HTH-type transcriptional regulatory protein GabR from Anaerococcus is the target here, and the sequence shown may be only one domain of it.

Target: MDILINAQSEDPIYIQIKNQIIKAIIEGSLKNNEQLPSLRGLAKELKVSILTVNRAYTELESEGFIVGVQGSGFFVGDTQSLIVKEQYIREIENLFSQAVNLANISNLNLKDLKQLLEMIYKIEIND
Starting binder, 65 residues: PLSLSEKIRIKKRILDALYALEEEVIKSGSDDDMEALNELDEAIIPFLAELFGPDFYKNFEDDDD

Computed backbone of the complex, before any changes:
Amino acid sequence: MDILINAQSEDPIYIQIKNQIIKAIIEGSLKNNEQLPSLRGLAKELKVSILTVNRAYTELESEGFIVGVQGSGFFVGDTQSLIVKEQYIREIENLFSQAVNLANISNLNLKDLKQLLEMIYKIEIND
Amino acid sequence: PLSLSEKIRIKKRILDALYALEEEVIKSGSDDDMEALNELDEAIIPFLAELFGPDFYKNFEDDDD
């Protein structure tokens, strides 16, 4: 697992760590029950504060991606349902991004896109 | 003795200050300053554990292989 800290990013460092761990779990490079690096080990490797790594791991645990086991460290939790849901959300985001690009070309603004989405949603739910 | 709400407020203020200092040290690119910051963080962890109880500190105890 390779985590890269970008000091020039607008994202807080703990968010960068958290998102890259989530991505690794979704992509399968971190498997269920796999042990994560220790807080101190990762902080040393990334040259960041141990408190920042602790914040990232604490949030990952609260969101269900990892579990801390006292005396043993942190492990990837049972994330199958989270992985499937996250994959669907990422695909929806990609489709919206494509729609926004087309809207810019067609001179449609956000209000127009909201109306189109509402109309599409009503068609799919109602006939 | 401090109330629970006072302990939470003090913890937040200490952590916010340390996170802000980390941001500045990383921007400076100084490995020596980052090492000094991590020594400070290690020294302050028992104080934070006193404020928030052993559950805060447990992550750091289990991490030291």
């Amino acid at each position: 697992m390779d985590i890269l800290i970008n000091a020039q990013s607008e994202d807080p460092i703990y968010i960068q760590i958290k998102n890259q761990i989530i991505k690794a779990i979704i992509e399968g490079s971190l498997k269920n029950n796999e042990q994560l690096p220790s807080l101190r080990g990762l902080a040393k490797e990334l040259k960041v504060s141990i408190l920042t790594v602790n914040r990232a791991y604490t949030e990952l645990e609260s969101e269900g991606f990892i579990v801390g086991v006292q005396g043993s460290g942190f492990f990837v939790g049972d994330t199958q349902s989270l992985i499937v849901k996250e994959q669907y959300i990422r695909e929806i985001e990609n489709l919206f991004s494509q729609a926004v690009n087309l809207a810019n070309i067609s001179n449609l603004n956000l209000k127009d896109l909201k109306q189109l989405l509402e109309m599409i949603y009503k068609i799919e739910i109602n006939d | 003795p401090l109330s629970l709400s006072e302990k939470i407020r003090i913890k937040k203020r200490i952590l916010d200050a340390l996170y802000a200092l980390e941001e500045e040290v990383i921007k400076s690119g100084s490995d020596d300053d980052m090492e000094a910051l991590n020594e400070l963080d290690e020294a302050i962890i028992p104080f934070l554990a006193e404020l928030f109880g052993p559950d805060f500190y447990k992550n750091f105890e289990d991490d030291d292989d």

The structures and the effects below all come from a structure prediction model and its interface score, and no experiment has confirmed any of them.

The first round tries a single swap, E42P, in the middle of the binder's second helix. Glu42 forms a salt bridge with the target's Arg40. The swap is predicted to be strongly deleterious, so the starting design stays the running best. The model doesn't settle on a placement for the variant, so there are no new contacts to read. A likely reason is that proline tends to break a helix, and it also has no charge to offer Arg40.

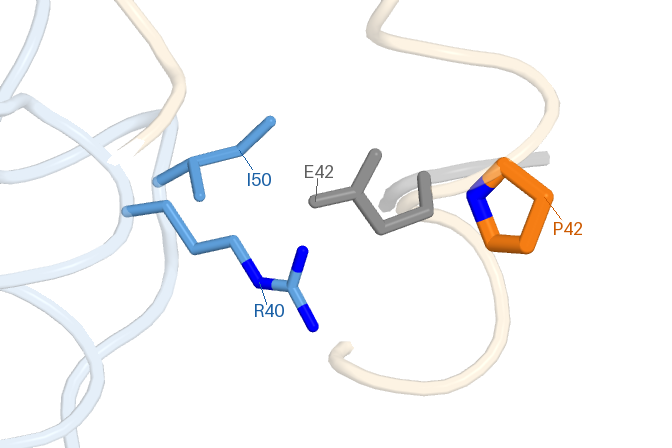
E42P in close-up, with the old side chain gray, the new one orange and the target's Arg40 and Ile50 blue. In every panel, a dashed line is a polar contact in that particular model; the text goes by what most predictions agree on, which may be fewer bonds.

The next round combines Y19W/E22D/N59K. On helix 1, Tyr19 rests against the target's Leu51 and Arg55, while Glu22 hydrogen-bonds to Thr52 and to the backbone of Ser49. On helix 3, Asn59 hydrogen-bonds to the target's Asn54 and touches Phe74. The set is inferior by the score and is dropped. Again the binding pose is too uncertain to show what the new side chains do. Asp is shorter than Glu and may not reach the same partners, but three swaps moved together and none can be singled out.

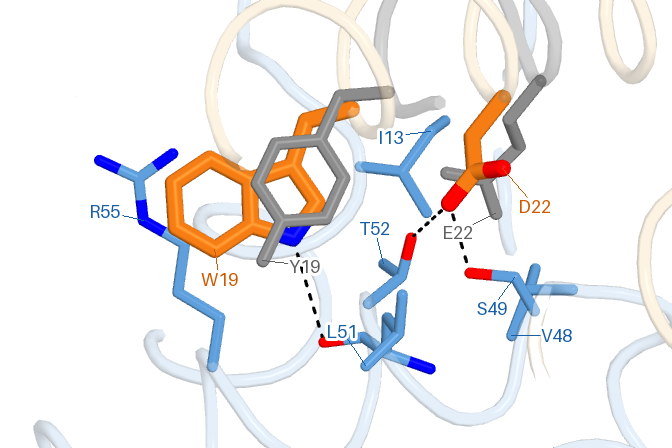
Y19W and E22D near the target's Ile13, Val48, Ser49, Leu51, Thr52 and Arg55.

F60L/D63Y comes next, at the end of helix 3 and in the loop after it. Phe60 is buried against the target's Leu39, Ile50, Leu51 and Asn54, and its backbone hydrogen-bonds to Arg40. Asp63 hydrogen-bonds to the target's Ser38 and to the backbone of Leu39 and Arg40. This pair is predicted to be harmful, and the running best doesn't change. The model gives no reliable pose for it. One plausible cost is that Tyr has no negative charge to place near Arg40, though the pair can't be split into separate effects.

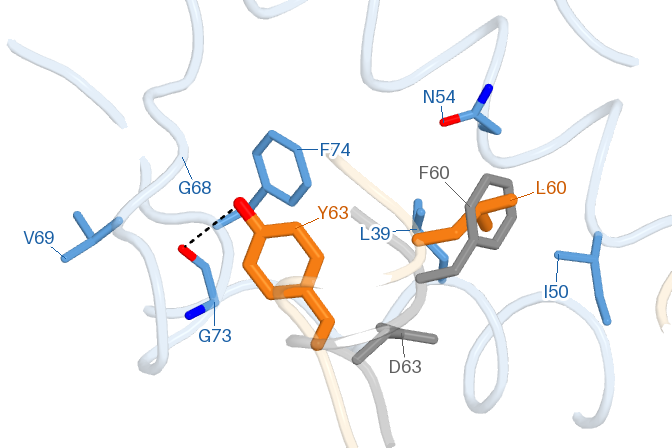
F60L and D63Y, with the target's Leu39, Ile50, Asn54, Gly68, Val69, Gly73 and Phe74.

The following round makes one swap on helix 1, L18F. Leu18 only grazes the target's Leu51. By the score the variant is superior, and it becomes the running best. Phe18 now sits against both Ser49 and Leu51 of the target. Nearby, the binder's Leu15 reaches Leu51, Glu22 adds a hydrogen bond to Ser49, and Glu23 gains one to the backbone of Ile13. Some helix 2 contacts go, namely Met34 on Lys47 and Asp41 on Ser49 and Leu51. The larger aromatic ring probably covers more of the greasy surface around Leu51.

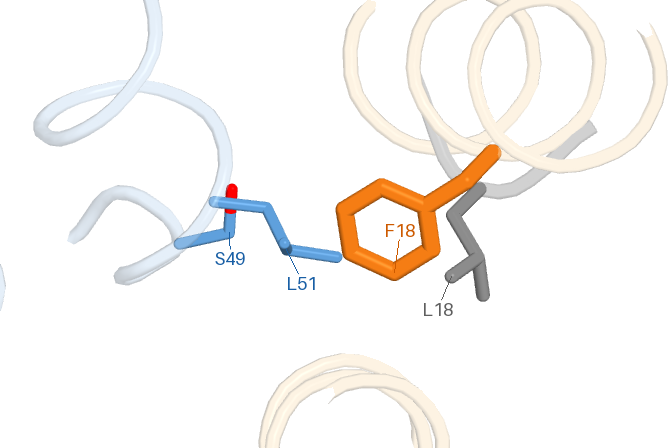
L18F beside the target's Ser49 and Leu51.

Position 42 is up again, this time as E42H. Glu42 still holds its salt bridge with the target's Arg40. The swap is predicted to be deleterious and isn't kept. His42 makes only slight contact with Arg40 and Ile50. The binder's Asp41 regains Leu51, but Asp63 loses its touch on Arg40. Histidine is mostly neutral or positive, so it is a poor stand-in for a negative charge facing an arginine.

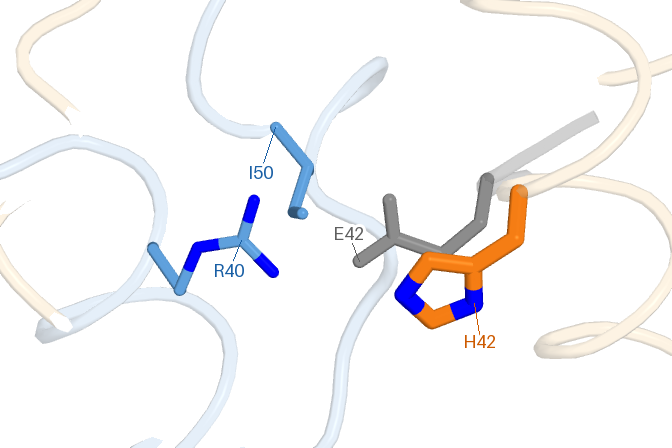
E42H with the target's Arg40 and Ile50.

I44T/I45L changes two neighbors on helix 2. Ile44 lies against the target's Leu51, and Ile45 against Ile50 and Leu51. The score puts this pair far below the running best, which stands. The variant's pose can't be trusted enough to list contacts. Thr is more polar than Ile and so suits a greasy patch less well, but the share owed to each swap is unknown.

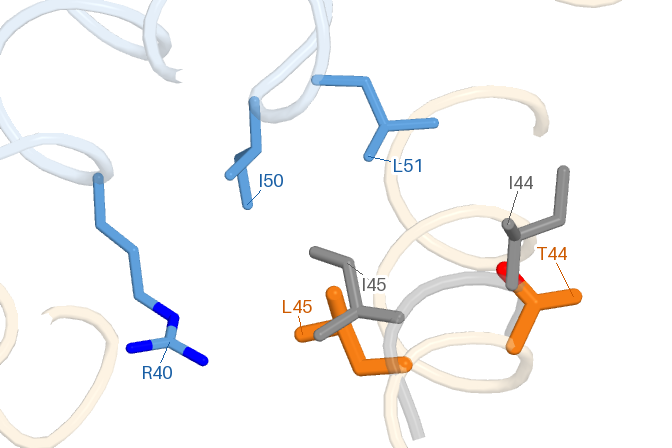
I44T and I45L facing the target's Arg40, Ile50 and Leu51.

Another round puts three swaps on helix 1, L15F/I26R/K27Q. Leu15 touches the target's Leu51, Ile26 nestles against Ala7 and Ile13, and Lys27 is only loosely near Ala7 and Gln8. The set is predicted to be very harmful and goes no further. No dependable contacts come out of the model. Putting a charged Arg where Ile26 met two nonpolar residues is a reasonable suspect, but the round doesn't isolate it.

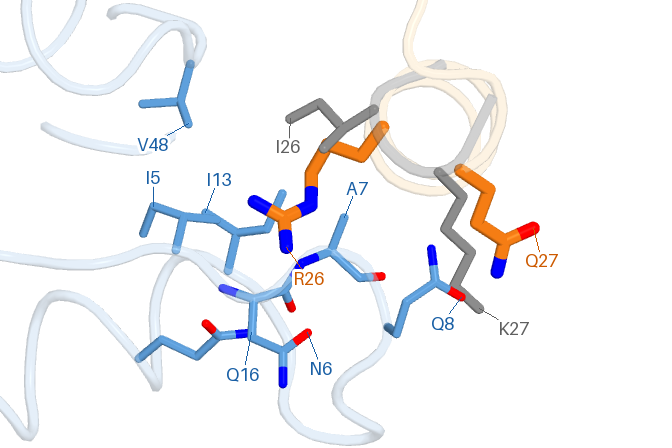
I26R and K27Q, with the variant laid onto the earlier design's pose, near the target's Ile5, Asn6, Ala7, Gln8, Ile13, Gln16 and Val48.

E22I/D65N pairs a helix 1 position with the binder's last residue. Glu22 hydrogen-bonds to the side chains of the target's Ser49 and Thr52 and to the backbone of Ser49. Asp65 has no lasting contact. The result is strongly inferior by the score, and the running best holds. The interface isn't resolved with any confidence. Ile can't hydrogen-bond through its side chain, so losing Glu22's polar contacts probably matters, though D65N came along with it.

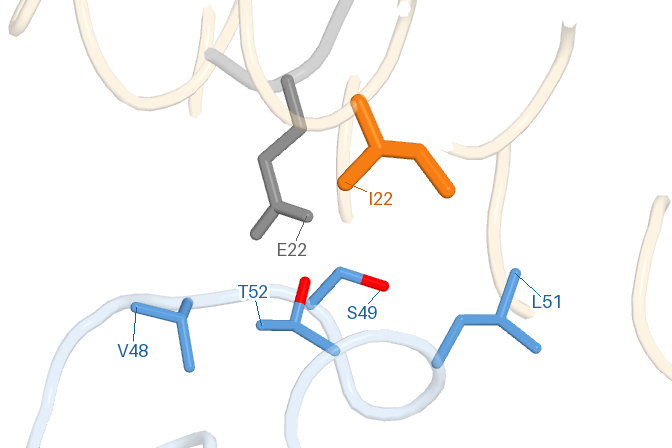
E22I beside the target's Val48, Ser49, Leu51 and Thr52.

Helix 2 is changed once more, with E42L/I45V. Glu42 pairs with the target's Arg40, and Ile45 covers Ile50 and Leu51. The pair is predicted to be severely deleterious and is left behind. Once more there is no firm pose to describe. Leu is uncharged and can't make the salt bridge, which fits what Pro and His do at 42, but I45V may contribute too.

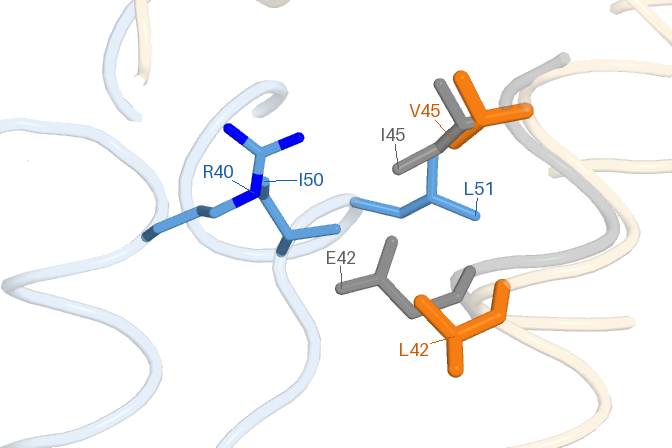
E42L and I45V with the target's Arg40, Ile50 and Leu51.

The next pair is N38Y/E61K. Asn38, on helix 2, lightly brushes the target's Val48, and Glu61, on helix 3, hydrogen-bonds to the target's Gln70. Together the swaps are predicted to be beneficial, and both are carried forward in the new running best. Tyr38 lies along Lys47 and hydrogen-bonds to its backbone, while Lys61 has no stable partner and the bond to Gln70 is gone. Tyr is larger than Asn and can both cover a surface and hydrogen-bond, which may explain the gain, but the two swaps aren't separated here.

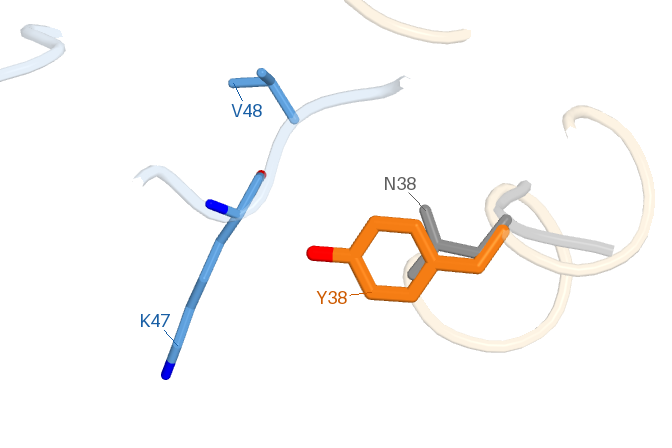
N38Y beside the target's Lys47 and Val48.

N59R is tried alone on helix 3. Asn59 hydrogen-bonds to the target's Asn54 and rests on Phe74. The swap is predicted to be neutral, so the running best is unchanged. Arg59 keeps those contacts, adds a hydrogen bond to Thr58 and forms a salt bridge with the target's Glu61. Meanwhile the binder's Asp63 loses its hydrogen bond to Ser38 and its contact with Arg40. Those losses may offset what the longer, positively charged side chain gains.

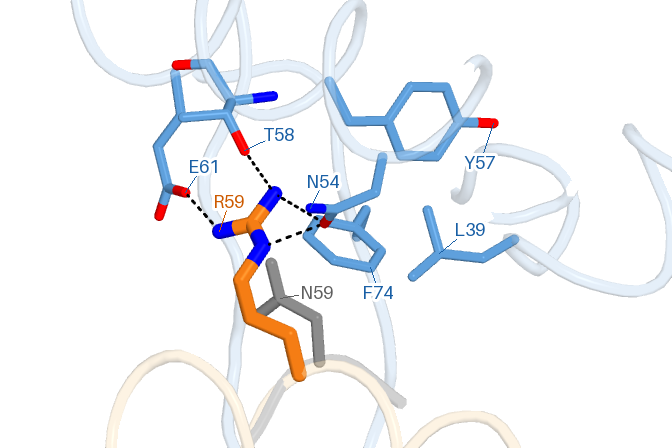
N59R among the target's Leu39, Asn54, Tyr57, Thr58, Glu61 and Phe74.

I14V/I26F follows on helix 1. Ile14 doesn't meet the target, and Ile26 sits against Ala7 and Ile13. This pair is predicted to be harmless but no improvement, and it isn't kept. Phe26 holds the same two residues and adds Ile5. Glu22 and Glu23 pick up contact with Ile13 and Pro12, and Asp64 with Arg40, while Asp62 lets go of Gly71 and Asp63 of Ser38. As with N59R, gains on one side come with losses in the loop, which could explain the flat result.

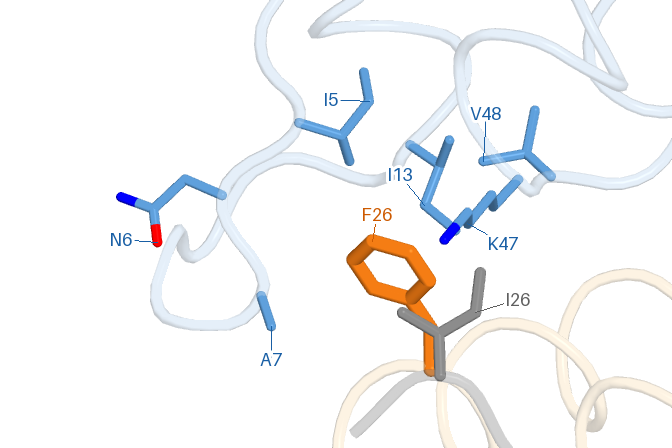
I26F near the target's Ile5, Asn6, Ala7, Ile13, Lys47 and Val48.

I26F/L37I/N59R is the next combination. Ile26 touches the target's Ala7 and Ile13, Leu37 on helix 2 touches nothing on the target, and Asn59 has its hydrogen bond to Asn54 and its contact with Phe74. The trio is far superior by the score, and all three swaps enter the running best. Phe26 now covers Ile5, Ala7, Ile13 and Val48. Arg59 contacts Leu39, Asn54 and Phe74, hydrogen-bonds to Asn54 and Thr58, and pairs with the target's Glu61. Tyr38 also gains Val48. Asp62 loses Gly71, and Asp63 loses its bond to the backbone of Leu39. A wider greasy contact plus a new charge pair is a plausible reason. Still, N59R alone was flat, I26F was flat alongside I14V, and L37I has no test of its own, so the credit belongs to the set.

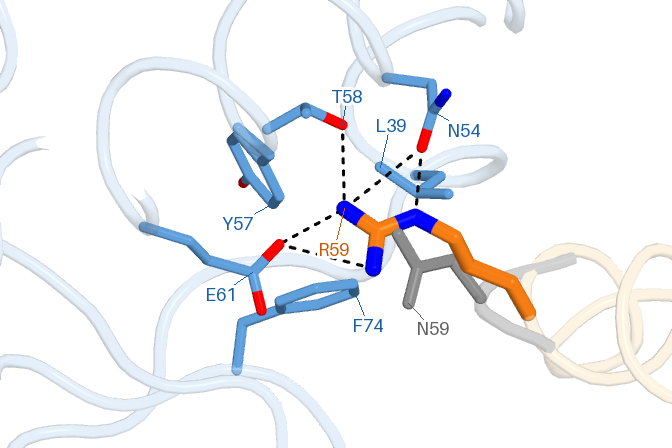
N59R in the three-swap variant, with the target's Leu39, Asn54, Tyr57, Thr58, Glu61 and Phe74.

K12R/I44V/F56Y touches all three helices. Lys12 and Phe56 have no lasting contact with the target, while Ile44 lies on Leu51. The set is predicted to be deleterious and is set aside. Val44 still meets Leu51, and Tyr56 just reaches it, but Asp41 loses its hydrogen bond to the backbone of Leu51 and Ile45 loses Ile50. Val is smaller than Ile and may fill this patch less well, though the round can't prove that.

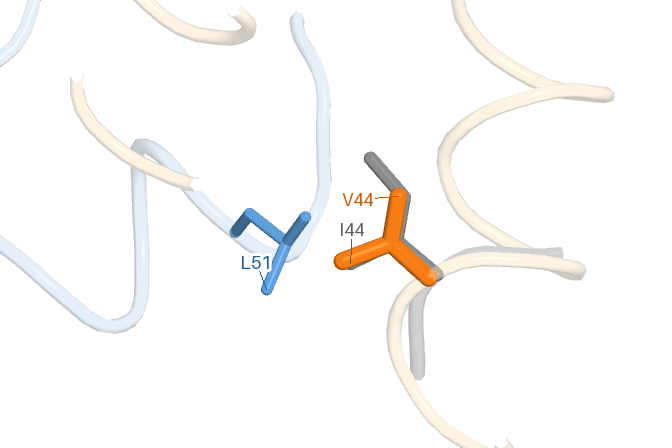
I44V against the target's Leu51.

A17G/F60V goes back to the end of helix 3. Ala17 has no contact with the target. Phe60 covers Leu39, Ile50, Leu51 and Asn54, and its backbone hydrogen-bonds to Arg40. The pair is inferior by the score and is discarded. Val60 keeps only Ile50. The smaller side chain probably leaves much of that pocket uncovered, but Gly can also loosen a helix, so this round alone doesn't settle the matter.

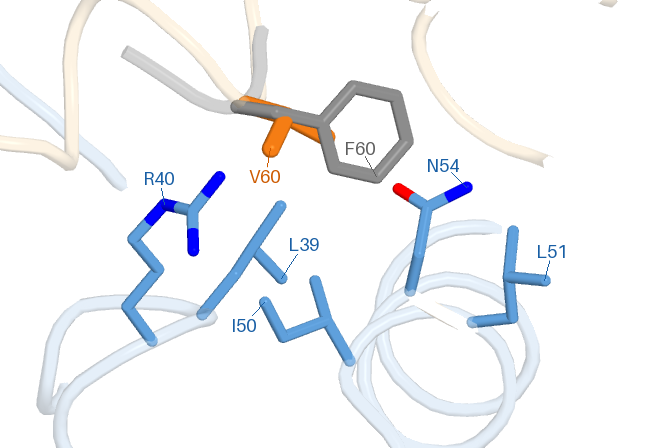
F60V, from the pair with A17G, near the target's Leu39, Arg40, Ile50, Leu51 and Asn54.

F60V on its own removes that doubt. Phe60 starts from the same contacts, with Leu39, Ile50, Leu51, Asn54 and Arg40. By itself the swap is predicted to be harmful, and the running best stays. Val60 again touches only Ile50, and the binder's Asp41 lets go of Leu51. Lost size and aromatic surface at 60 are enough to account for a drop without any help from A17G.

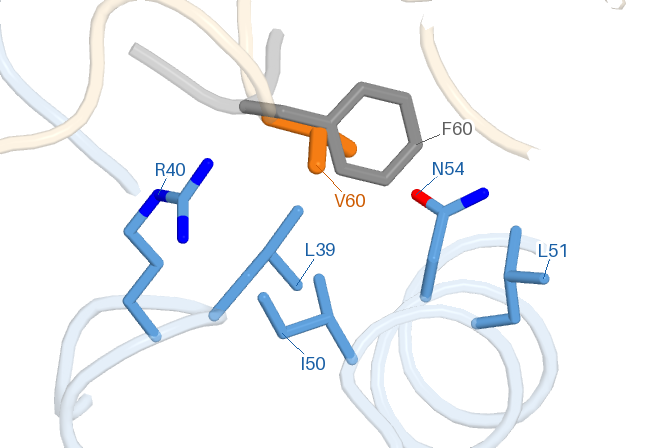
F60V as a single swap, with the target's Leu39, Arg40, Ile50, Leu51 and Asn54.

E50D/K58A/F60V puts the same valine in different company. Glu50 on helix 2 is clear of the target, Lys58 on helix 3 grazes Gln70, and Phe60 has its usual broad contact. The trio is predicted to be deleterious and isn't adopted. Ala58 still grazes Gln70, and Val60 this time meets Leu39 and Asn54 but not Ile50 or Leu51. The small side chain seems able to cover only part of the patch at once.

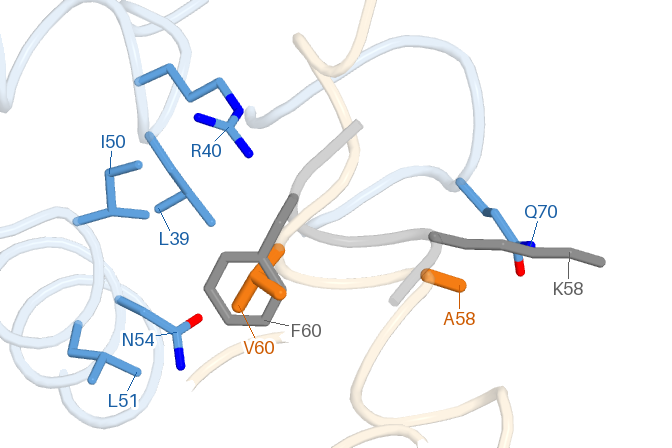
F60V and K58A near the target's Leu39, Arg40, Ile50, Leu51, Asn54 and Gln70.

K61M tests helix 3 at the lysine that arrived with N38Y. Lys61 has no lasting contact with the target. The swap is predicted to be neutral, so the lysine stays. Met61 doesn't find a partner either, and that probably explains why trading a charge for a nonpolar side chain changes so little.

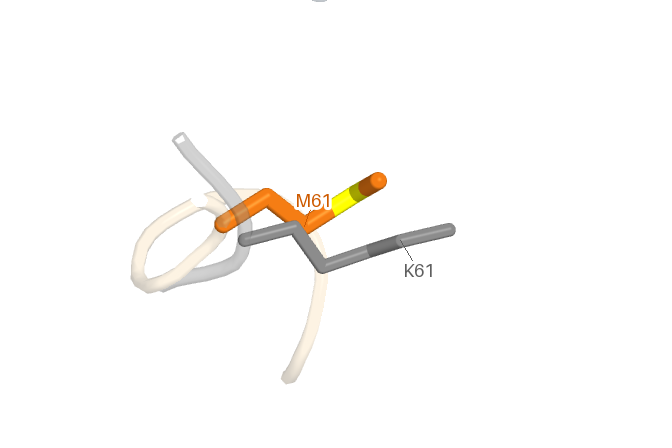
K61M, where no target residue is close enough to be drawn.

D63N then alters the loop after helix 3. Asp63 hydrogen-bonds to the target's Ser38 and to the backbone of Gly41, and it touches Arg40. The swap makes no real difference by the score, and the running best keeps its Asp. Asn63 rests on Ser38 but loses the rest. Asp64 next door has its own salt bridge with Arg40 in the running best, which may be why the charge at 63 can be spared.

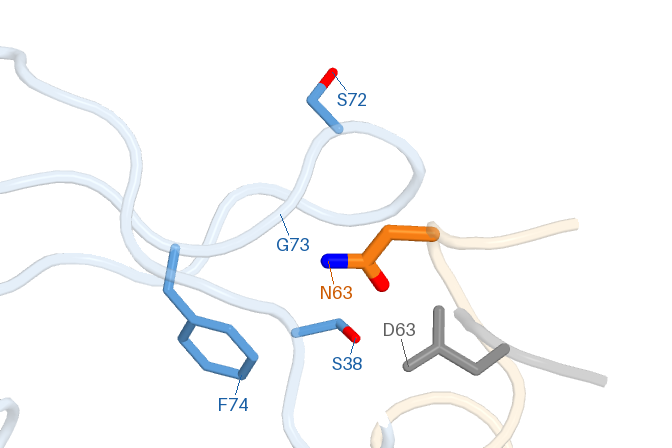
D63N, with the old binder laid onto the new pose, near the target's Ser38, Ser72, Gly73 and Phe74.

The overall best is therefore the design carrying L18F, N38Y/E61K and I26F/L37I/N59R, predicted to be far superior to the starting binder.

Best design: PLSLSEKIRIKKRILDAFYALEEEVFKSGSDDDMEAIYELDEAIIPFLAELFGPDFYKRFKDDDD

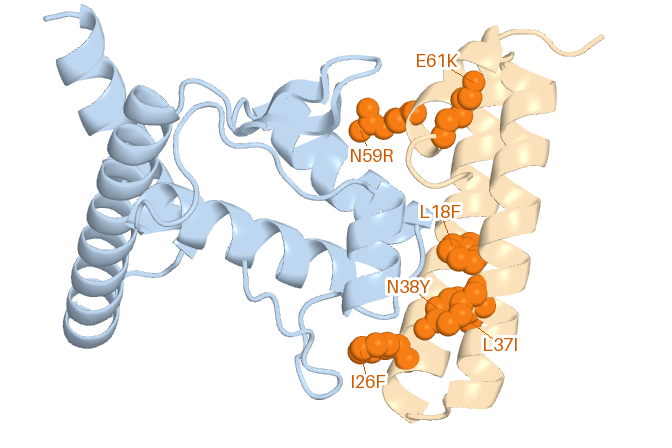
The whole final complex, with the target pale blue, the binder pale orange and the side chains that differ from the start shown as orange spheres.

What does this target want from a binder? The predictions favor a greasy center with charges placed around it. At the center are the target's Leu39, Ile50 and Leu51. Position 60 needs a large aromatic there, since Val costs every time, including alone. Phe at 18 helps as a single swap. Ile at 44 and 45 looks worth keeping, though every change there came in a set. Phe at 26 suits the nonpolar patch of Ile5, Ala7, Ile13 and Val48, but its gain shows only in company, and Arg at 26 appears only in a set that does badly.

Around that center, position 42 needs a negative charge for the target's Arg40: Pro and His each fail alone, and Leu fails alongside I45V. Glu at 22 seems right for Ser49 and Thr52, with the caution that Asp and Ile were both tested in sets. Tyr at 38 is favored beside Lys47, though it came with E61K. Arg at 59 can reach the target's Glu61, yet pays off only in combination. Position 61 tolerates Lys or Met, and Asn is tolerated at 63. The things to avoid are a proline inside helix 2, a lost charge opposite Arg40 and a small side chain at 60.